Fitting a minibinder to an OST-HTH/LOTUS domain

A protein surface that mixes arginines and lysines with leucines, small polar residues and exposed backbone poses a problem of balance. A binder has to cover the nonpolar parts while compensating each polar group for the water it displaces. The site here belongs to an OST-HTH/LOTUS domain-containing protein from Frankiaceae, and the binder is a helical minibinder of 90 residues. Every complex is a computed model, and every binding outcome a prediction drawn from it.

Target sequence: MPSPDADTPQVAVAAPPKKRKKAKTTPVAPPTRATTAELRADTALVSRLREAVMANVGPDGWTHLSAVGSAIRKHPAVVLKTYGYSRLKDLMVATDLFELQRNGSGTSGPVHARVK

Starting binder: MSKKEEKKIEKALGDLFNDFAENQAERGPGEDIKKEIEKYKKRAGKIVDKNKKNAKELRKIFKKYYGSLPKETREDLKEVYEEFEKRISQ

The two are predicted to dock like this:
Amino acid sequence: MPSPDADTPQVAVAAPPKKRKKAKTTPVAPPTRATTAELRADTALVSRLREAVMANVGPDGWTHLSAVGSAIRKHPAVVLKTYGYSRLKDLMVATDLFELQRNGSGTSGPVHARVK
Amino acid sequence: MSKKEEKKIEKALGDLFNDFAENQAERGPGEDIKKEIEKYKKRAGKIVDKNKKNAKELRKIFKKYYGSLPKETREDLKEVYEEFEKRISQ
Repeated sequence: MPSPDADTPQVAVAAPPKKRKKAKTTPVAPPTRATTAELRADTALVSRLREAVMANVGPDGWTHLSAVGSAIRKHPAVVLKTYGYSRLKDLMVATDLFELQRNGSGTSGPVHARVK
Repeated sequence: MSKKEEKKIEKALGDLFNDFAENQAERGPGEDIKKEIEKYKKRAGKIVDKNKKNAKELRKIFKKYYGSLPKETREDLKEVYEEFEKRISQ
């Protein structure tokens, strides 16, 4: 019964941050989406992404997105939601440090990445 | 098989592998992937069922995409590959 006050939750509304502008209003931390500059300034993120890509380059010079996903999964300090992204490929595009394309032809197939 | 059908097959298979890659990035270390693998097995089976008249090309594209995956990912998706091969041979 977390809603002692009827309201559920902490709604306590007392929603101090002014109002409930949606969970996103909190200035506290999670921005809606980190900008390219903010992402690049996060050296731990950049290093992990570059390492994942470079350690898994295939014969054609490209790295499958799945290898990057597996590497991120093994190092939970990189959490996409912390940066406001729900998809790894979108985060990688936003850094502007990687090229992404669908396998060679660019139109279909698995997504690949390489360092710019 | 028409170019439209081929593009649809390529997109369905590519999306399957891309969605798995994104799922890997979302899961924490230690989360069990067995339930997700079952979803991908079902999805692969539906792709086969919908494209049975183009089985040879479907298999060719699937093997191309699966075979180009990194080793760890191929191991993770081995049951999906086996289900695909089982269904397409029926």

The binder's first helix supplies much of the starting interface, helped by the following loop and the stretch where helices 3 and 4 meet. Each trial mutates the reference, meaning the best design so far, and is compared with it. Target residues are labelled as such, and all others are the binder's.

1. Once glutamate 22 to aspartate and glutamate 26 to asparagine are in place, the binder is predicted to bind more tightly. The shorter Asp22, in helix 1, gains a salt bridge with target Arg87, keeping a hydrogen bond to the backbone of target Leu88 but losing one to target Lys89. In the loop, Glu26 only grazes the target, whereas Asn26 hydrogen-bonds to the backbone of target Leu80 and Lys81. Either gain may outweigh the loss of Asp15's salt bridge with target Arg102. This variant becomes the reference.

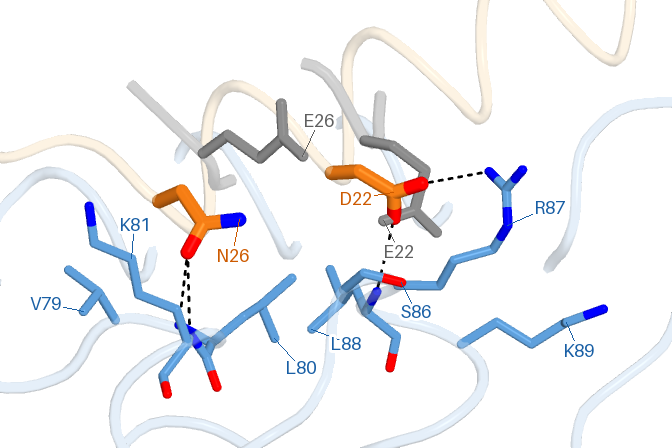
Glutamate 22 to aspartate and glutamate 26 to asparagine near target Leu80, Lys81, Arg87 and Leu88, with old side chains gray, new ones orange and target residues blue. Each close-up shows one of several predicted models, with close polar atoms joined by dashes; the text follows the consensus of the predictions, so the two can differ.

2. As a result of phenylalanine 20 to tyrosine and tyrosine 65 to phenylalanine, predicted affinity decreases. One ring gains a hydroxyl and the other loses one, yet position 20 still skims target Ser66 and Ser70, and position 65 still rests on target Gly109 and Pro110. The cost may be indirect, since Phe17 leaves target Pro110 and Asp76 loses its hydrogen bond to target Ser70. The reference stands.

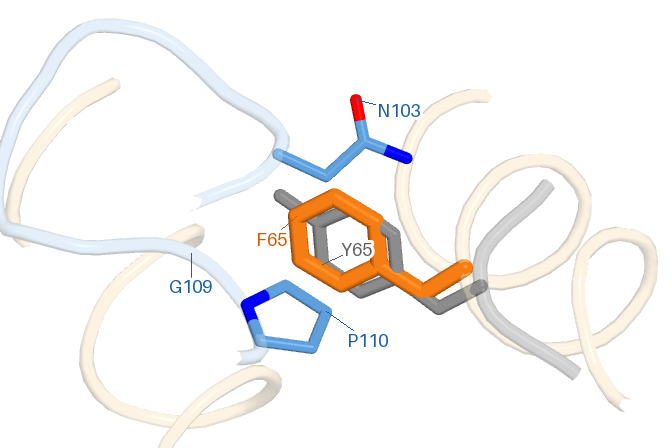
Tyrosine 65 to phenylalanine beside target Gly109 and Pro110.

3. Changing asparagine 26 to threonine and proline 29 to aspartate renders the modelled binder far less potent at binding. Thr26 still touches target Leu80 but lacks the hydrogen bonds that asparagine makes to the target backbone. Asp29 gives up proline's packing against target Lys74 and Pro76, and may also loosen the loop. Both mutations are discarded.

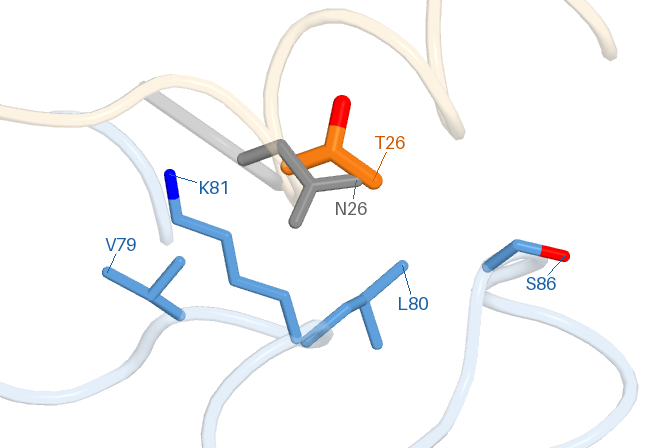
Asparagine 26 to threonine beside target Leu80 and Lys81.

4. With alanine 21 to tyrosine and proline 29 to serine, the binder is expected to bind far more loosely. Tyr21 meets target Leu65 and Ser66, as alanine does, but Phe17, one turn away, loses its hold on target His64, Ser66 and Pro110. The bulky ring plausibly props the helix away from the surface, although Ser29 also sheds proline's packing. Neither is kept.

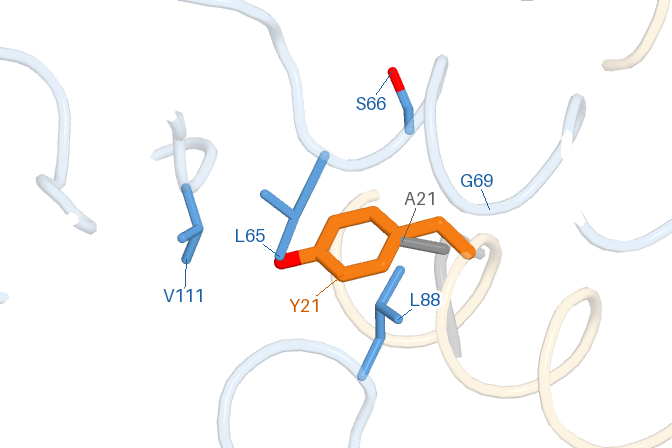
Alanine 21 to tyrosine among target Leu65, Ser66 and Leu88.

5. Following arginine 27 to proline and serine 68 to glutamate, computed affinity increases. Arg27 lies against target Arg73, so replacing it with a proline that makes little contact may relieve charge repulsion and stiffen the loop. In helix 3, Glu68 reaches target His112 with a hydrogen bond that the shorter serine lacks. Pro29 loses its packing, which suggests that contact is dispensable. Both mutations enter the reference.

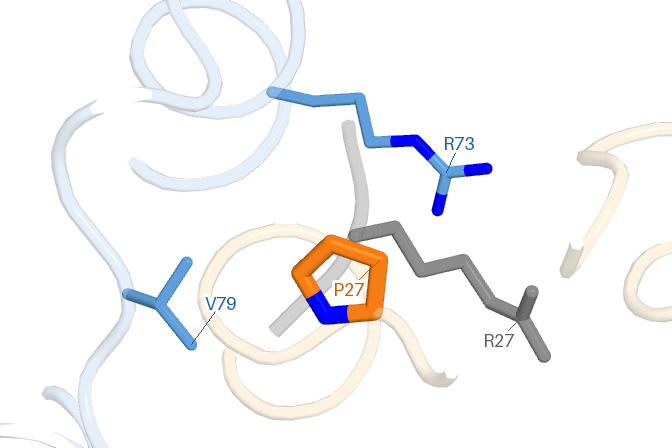
Arginine 27 to proline near target Arg73 and Val79.

6. Mutating lysine 7 to arginine and glycine 14 to alanine makes the binder less potent in predicted binding. Position 7 loses a faint contact with target Ser108. The new methyl at 14 settles on target Gly109 and Pro110 while Phe17 comes off that proline, so one contact is traded for another, with no clear culprit for the decline. The reference is unchanged.

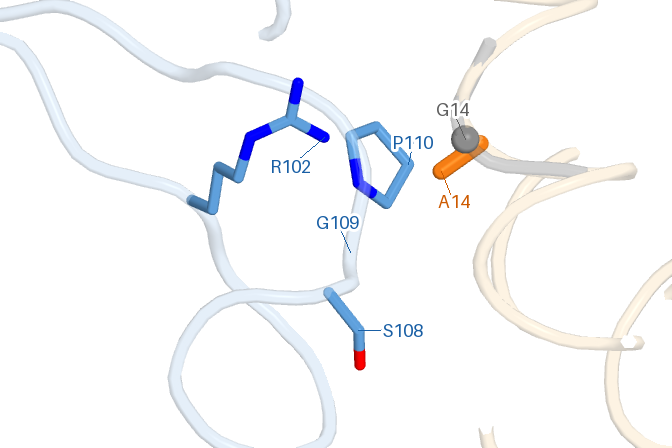
Glycine 14 to alanine beside target Gly109 and Pro110.

7. Once phenylalanine 20 to tyrosine and glutamate 68 to arginine are introduced, the modelled binder binds far more loosely. Tyr20 remains marginal, while Arg68 loses the hydrogen bond to target His112 and finds no lasting partner. Reversing a charge near this basic target is a plausible cause, though Tyr20 has now appeared in two setbacks. Both are dropped.

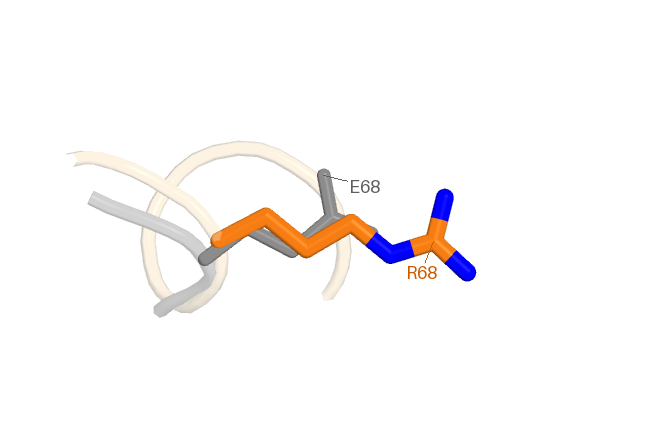
Glutamate 68 to arginine, with the old binder overlaid on the new pose and no target residue near enough to draw.

8. As a result of asparagine 18 to aspartate and isoleucine 33 to phenylalanine, predicted affinity increases. Aspartate has nearly the shape of asparagine, and it keeps the hydrogen bond to the backbone of target Val111 while adding a salt bridge with target Arg102. In helix 2, Phe33 lies against target Arg73, which isoleucine hardly reaches, and aromatic rings generally pair well with arginine. Both are carried forward.

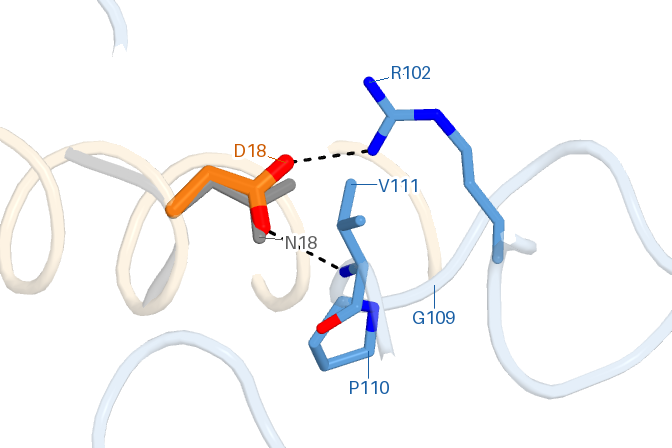
Asparagine 18 to aspartate beside target Arg102 and Val111.

9. Changing phenylalanine 17 to methionine and phenylalanine 20 to isoleucine leaves predicted binding about as strong. Met17 keeps contact with target Pro110 but not target His64 or Ser66, and Ile20 withdraws from that serine. New hydrogen bonds from Gln24 to target Ser70 may compensate. The reference keeps its phenylalanines.

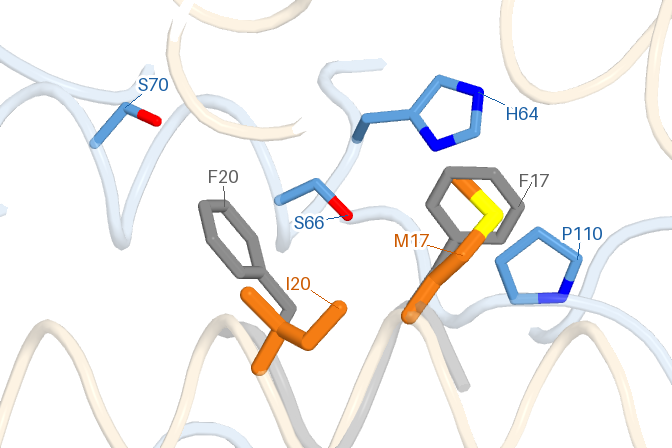
Phenylalanine 17 to methionine and phenylalanine 20 to isoleucine near target His64, Ser66 and Pro110.

10. With lysine 7 to tyrosine and leucine 69 to isoleucine, the binder is expected to bind much as before. Tyr7 gains packing against target Ser108, and Ile69 takes over leucine's contact with target His64. Elsewhere, new hydrogen bonds seem to offset packing lost at target Ser66 and Ala67. Neither mutation is retained.

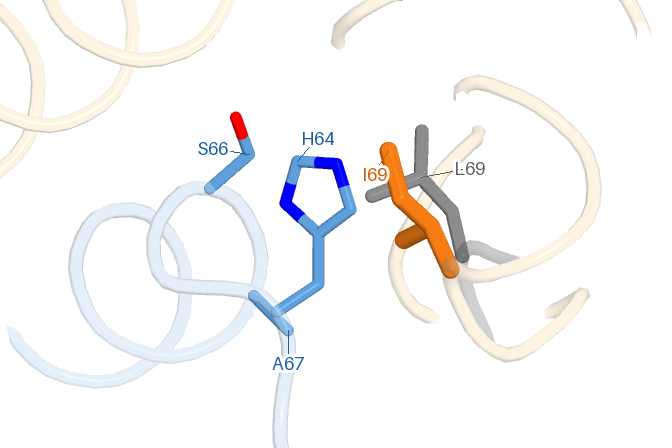
Leucine 69 to isoleucine near target His64, Ser66 and Ala67.

11. After phenylalanine 33 to methionine and aspartate 76 to glutamate, computed affinity holds. Met33 only brushes target Arg73, and Glu76 keeps the hydrogen bond to target Ser70 but loses the salt bridge with target Lys74. Neither lost contact appears essential, which hints that Asp18 matters more than Phe33 in trial 8. The reference stays.

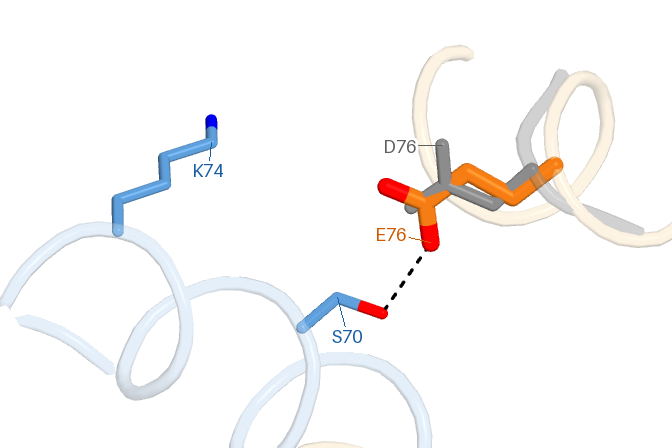
Aspartate 76 to glutamate beside target Ser70 and Lys74.

12. Mutating glutamate 31 to leucine and leucine 69 to phenylalanine renders the modelled binder less potent at binding. Neither residue at 31 engages the target steadily. Phe69 keeps target His64 and extends to target Ser66, but Phe17 and Phe20 respectively lose their packing on those residues, so the larger ring may be displacing its own neighbors. Both are set aside.

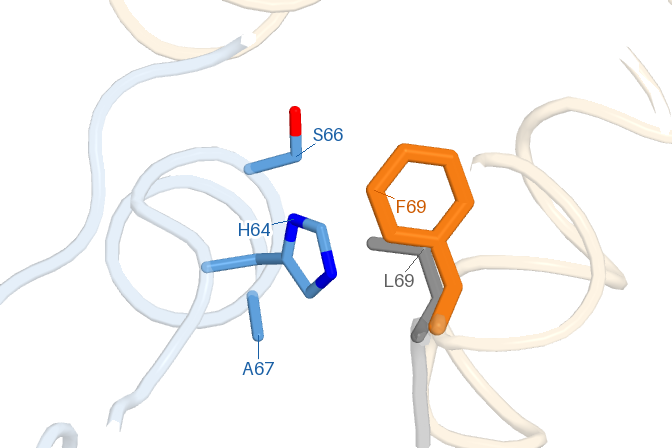
Leucine 69 to phenylalanine beside target His64 and Ser66.

13. Once alanine 21 to glycine and glutamine 24 to leucine are in place, the binder is predicted to bind far more loosely. Gly21 lacks the methyl that sits on target Leu65, and nearby Ala25 loses target Leu88. Leu24 still covers target Gly69, Ser70 and Arg73, but without a polar tip. Lost packing, glycine's poor helix propensity and the missing amide could all contribute. The reference stands.

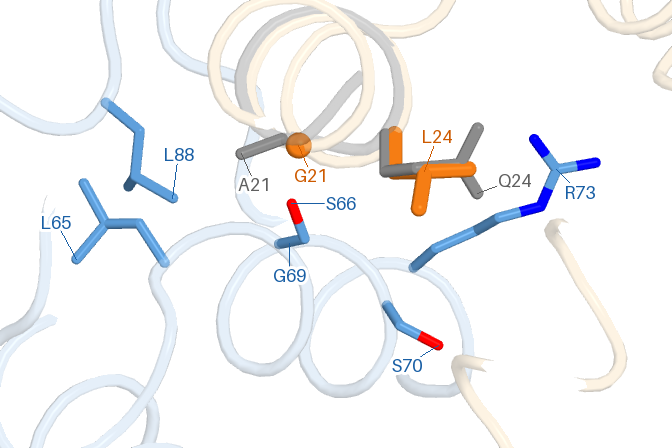
Alanine 21 to glycine and glutamine 24 to leucine near target Leu65, Ser70 and Arg73.

14. Following phenylalanine 33 to tryptophan and glutamate 72 to aspartate, expected affinity holds. Trp33 does not keep the contact with target Arg73, and the shorter Asp72 scarcely reaches target Lys74. Both positions seem forgiving, but neither mutation is kept.

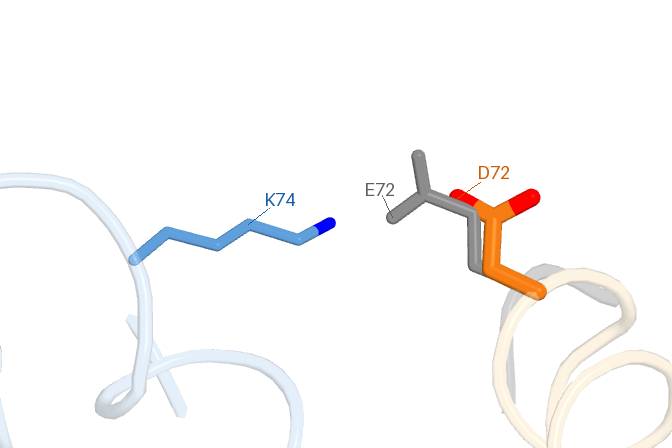
Glutamate 72 to aspartate near target Lys74.

15. Changing asparagine 26 to tyrosine and leucine 69 to threonine weakens predicted binding. Tyr26 leans on target Ser86, abandoning target Leu80 and the hydrogen bond to the backbone of target Lys81, while Thr69 largely lets go of target His64. The whole binder shifts, and Phe17 loses target His64 and Ser66, so the cost is hard to assign. Both are discarded.

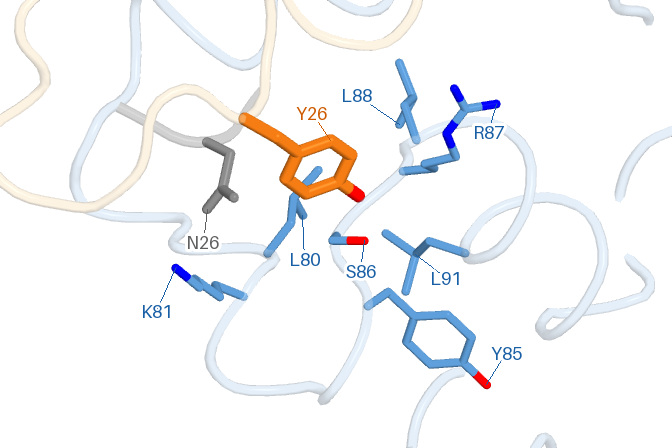
Asparagine 26 to tyrosine near target Leu80, Lys81 and Ser86.

16. With glutamine 24 to histidine and alanine 25 to lysine, the modelled binder binds more loosely. In the reference, Ala25 nestles among target Ile72, Leu80 and Leu88, a nonpolar recess that probably cannot house a long, charged lysine. Neither new residue makes a steady contact, and neighboring Asn26 loses its grip on target Leu80 and Lys81. The reference is unchanged.

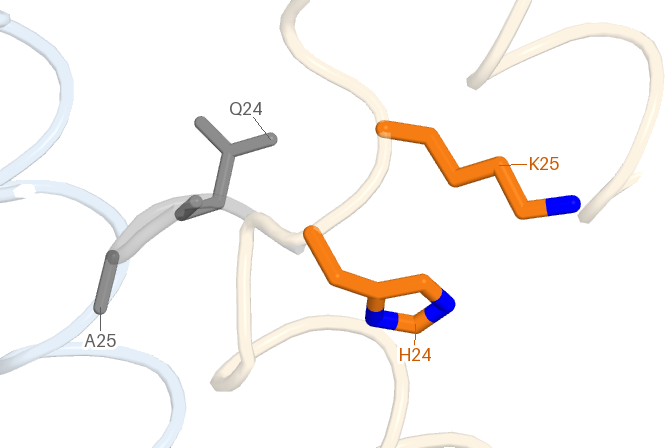
Glutamine 24 to histidine and alanine 25 to lysine, with the old binder overlaid on the new pose and no target residue near enough to draw.

17. As a result of glutamine 24 to leucine and glutamate 72 to aspartate, predicted affinity decreases. Leu24 keeps target Gly69 and Ser70 but loses target Arg73, while Asp72 this time forms a salt bridge with target Lys74. Since Asp72 is tolerated in trial 14, leucine is the likelier cause, perhaps because these polar neighbors suit an amide better. Neither is retained.

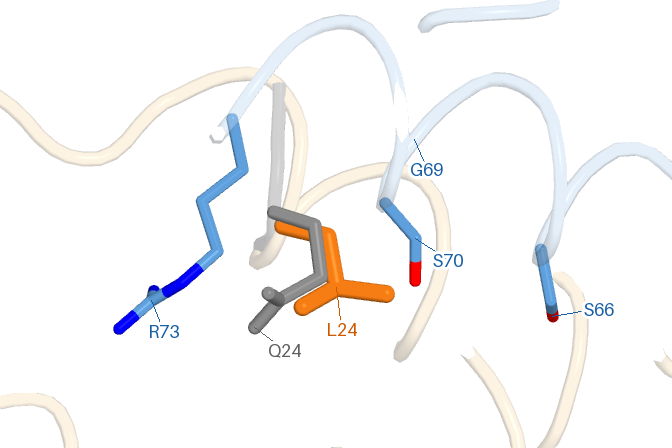
Glutamine 24 to leucine beside target Gly69, Ser70 and Arg73.

18. Mutating lysine 11 to serine and glycine 14 to alanine renders the modelled binder neither more nor less potent at binding. Ser11 gives up a glancing contact with target Ser108. Ala14 again rests on target Gly109 and Pro110, now without dislodging Phe17, yet the added contact brings no evident gain. The reference stays.

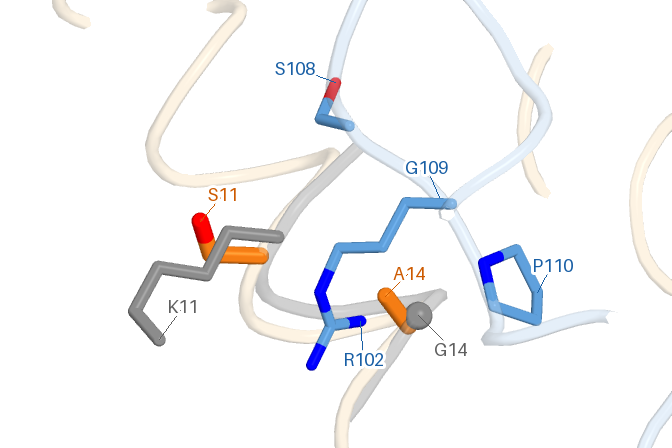
Glycine 14 to alanine and lysine 11 to serine near target Ser108, Gly109 and Pro110.

19. Once glycine 14 to alanine and aspartate 18 to asparagine are introduced, the binder is predicted to bind far more loosely. Asn18 keeps its contacts with target Val111 but loses the salt bridge with target Arg102, and Asp19 loses its own with target Arg87. Ala14 packs as in trial 18, where it is tolerated, so the missing charge is the likelier cause, although Phe17 also leaves target Pro110. Both are dropped.

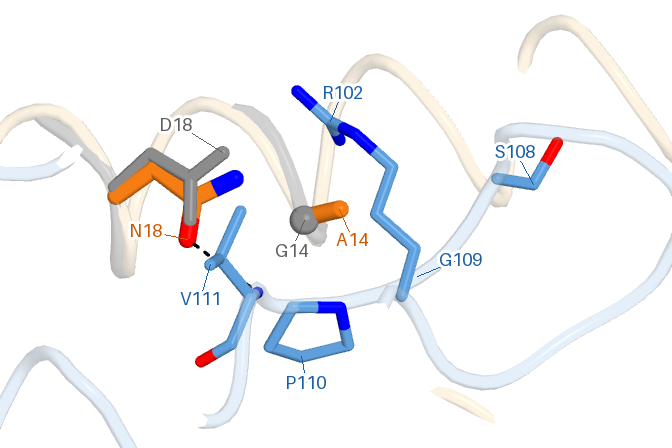
Aspartate 18 to asparagine and glycine 14 to alanine near target Arg102, Pro110 and Val111.

The best design is the reference established in trial 8, which is predicted to bind far better than the start. It carries Asp18, Asp22, Asn26, Pro27, Phe33 and Glu68.

Final binder: MSKKEEKKIEKALGDLFDDFADNQANPGPGEDFKKEIEKYKKRAGKIVDKNKKNAKELRKIFKKYYGELPKETREDLKEVYEEFEKRISQ

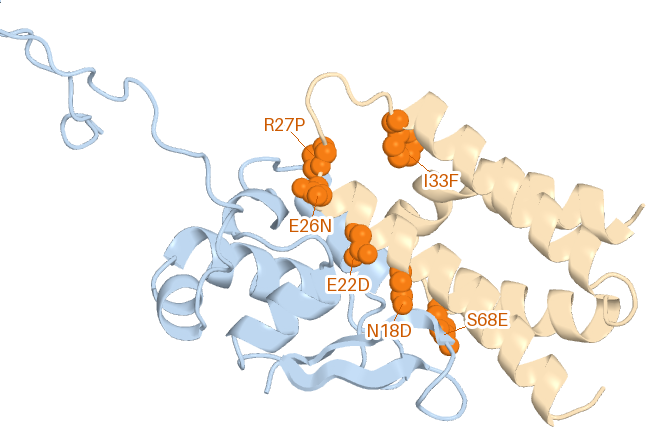
The final complex, with the target pale blue, the binder pale orange and side chains that differ from the start as orange spheres.

Because the mutations come in pairs, the preferences of single positions are inferences. The predictions favor an interface carried by helix 1 and the start of the next loop. Short acids at 18 and 22 pair with target Arg102 and Arg87 while also hydrogen-bonding to the target backbone. Alanines at 21 and 25 fit closely against target Leu65, Ile72, Leu80 and Leu88. Glutamine at 24 lies along target Ser70 and Arg73, and asparagine at 26 bonds to the backbone of target Lys81.

Around this core, the predictions favor proline over arginine at 27, glutamate at 68 for target His112, and leucine or isoleucine at 69 for target His64. A nonpolar residue at 17 covers target Pro110, while positions 33, 72 and 76 tolerate related side chains. The models disfavor variants with glycine or a large ring at 21, lysine at 25 or arginine at 68, and those that give up the amides at 24 and 26 or the negative charge at 18.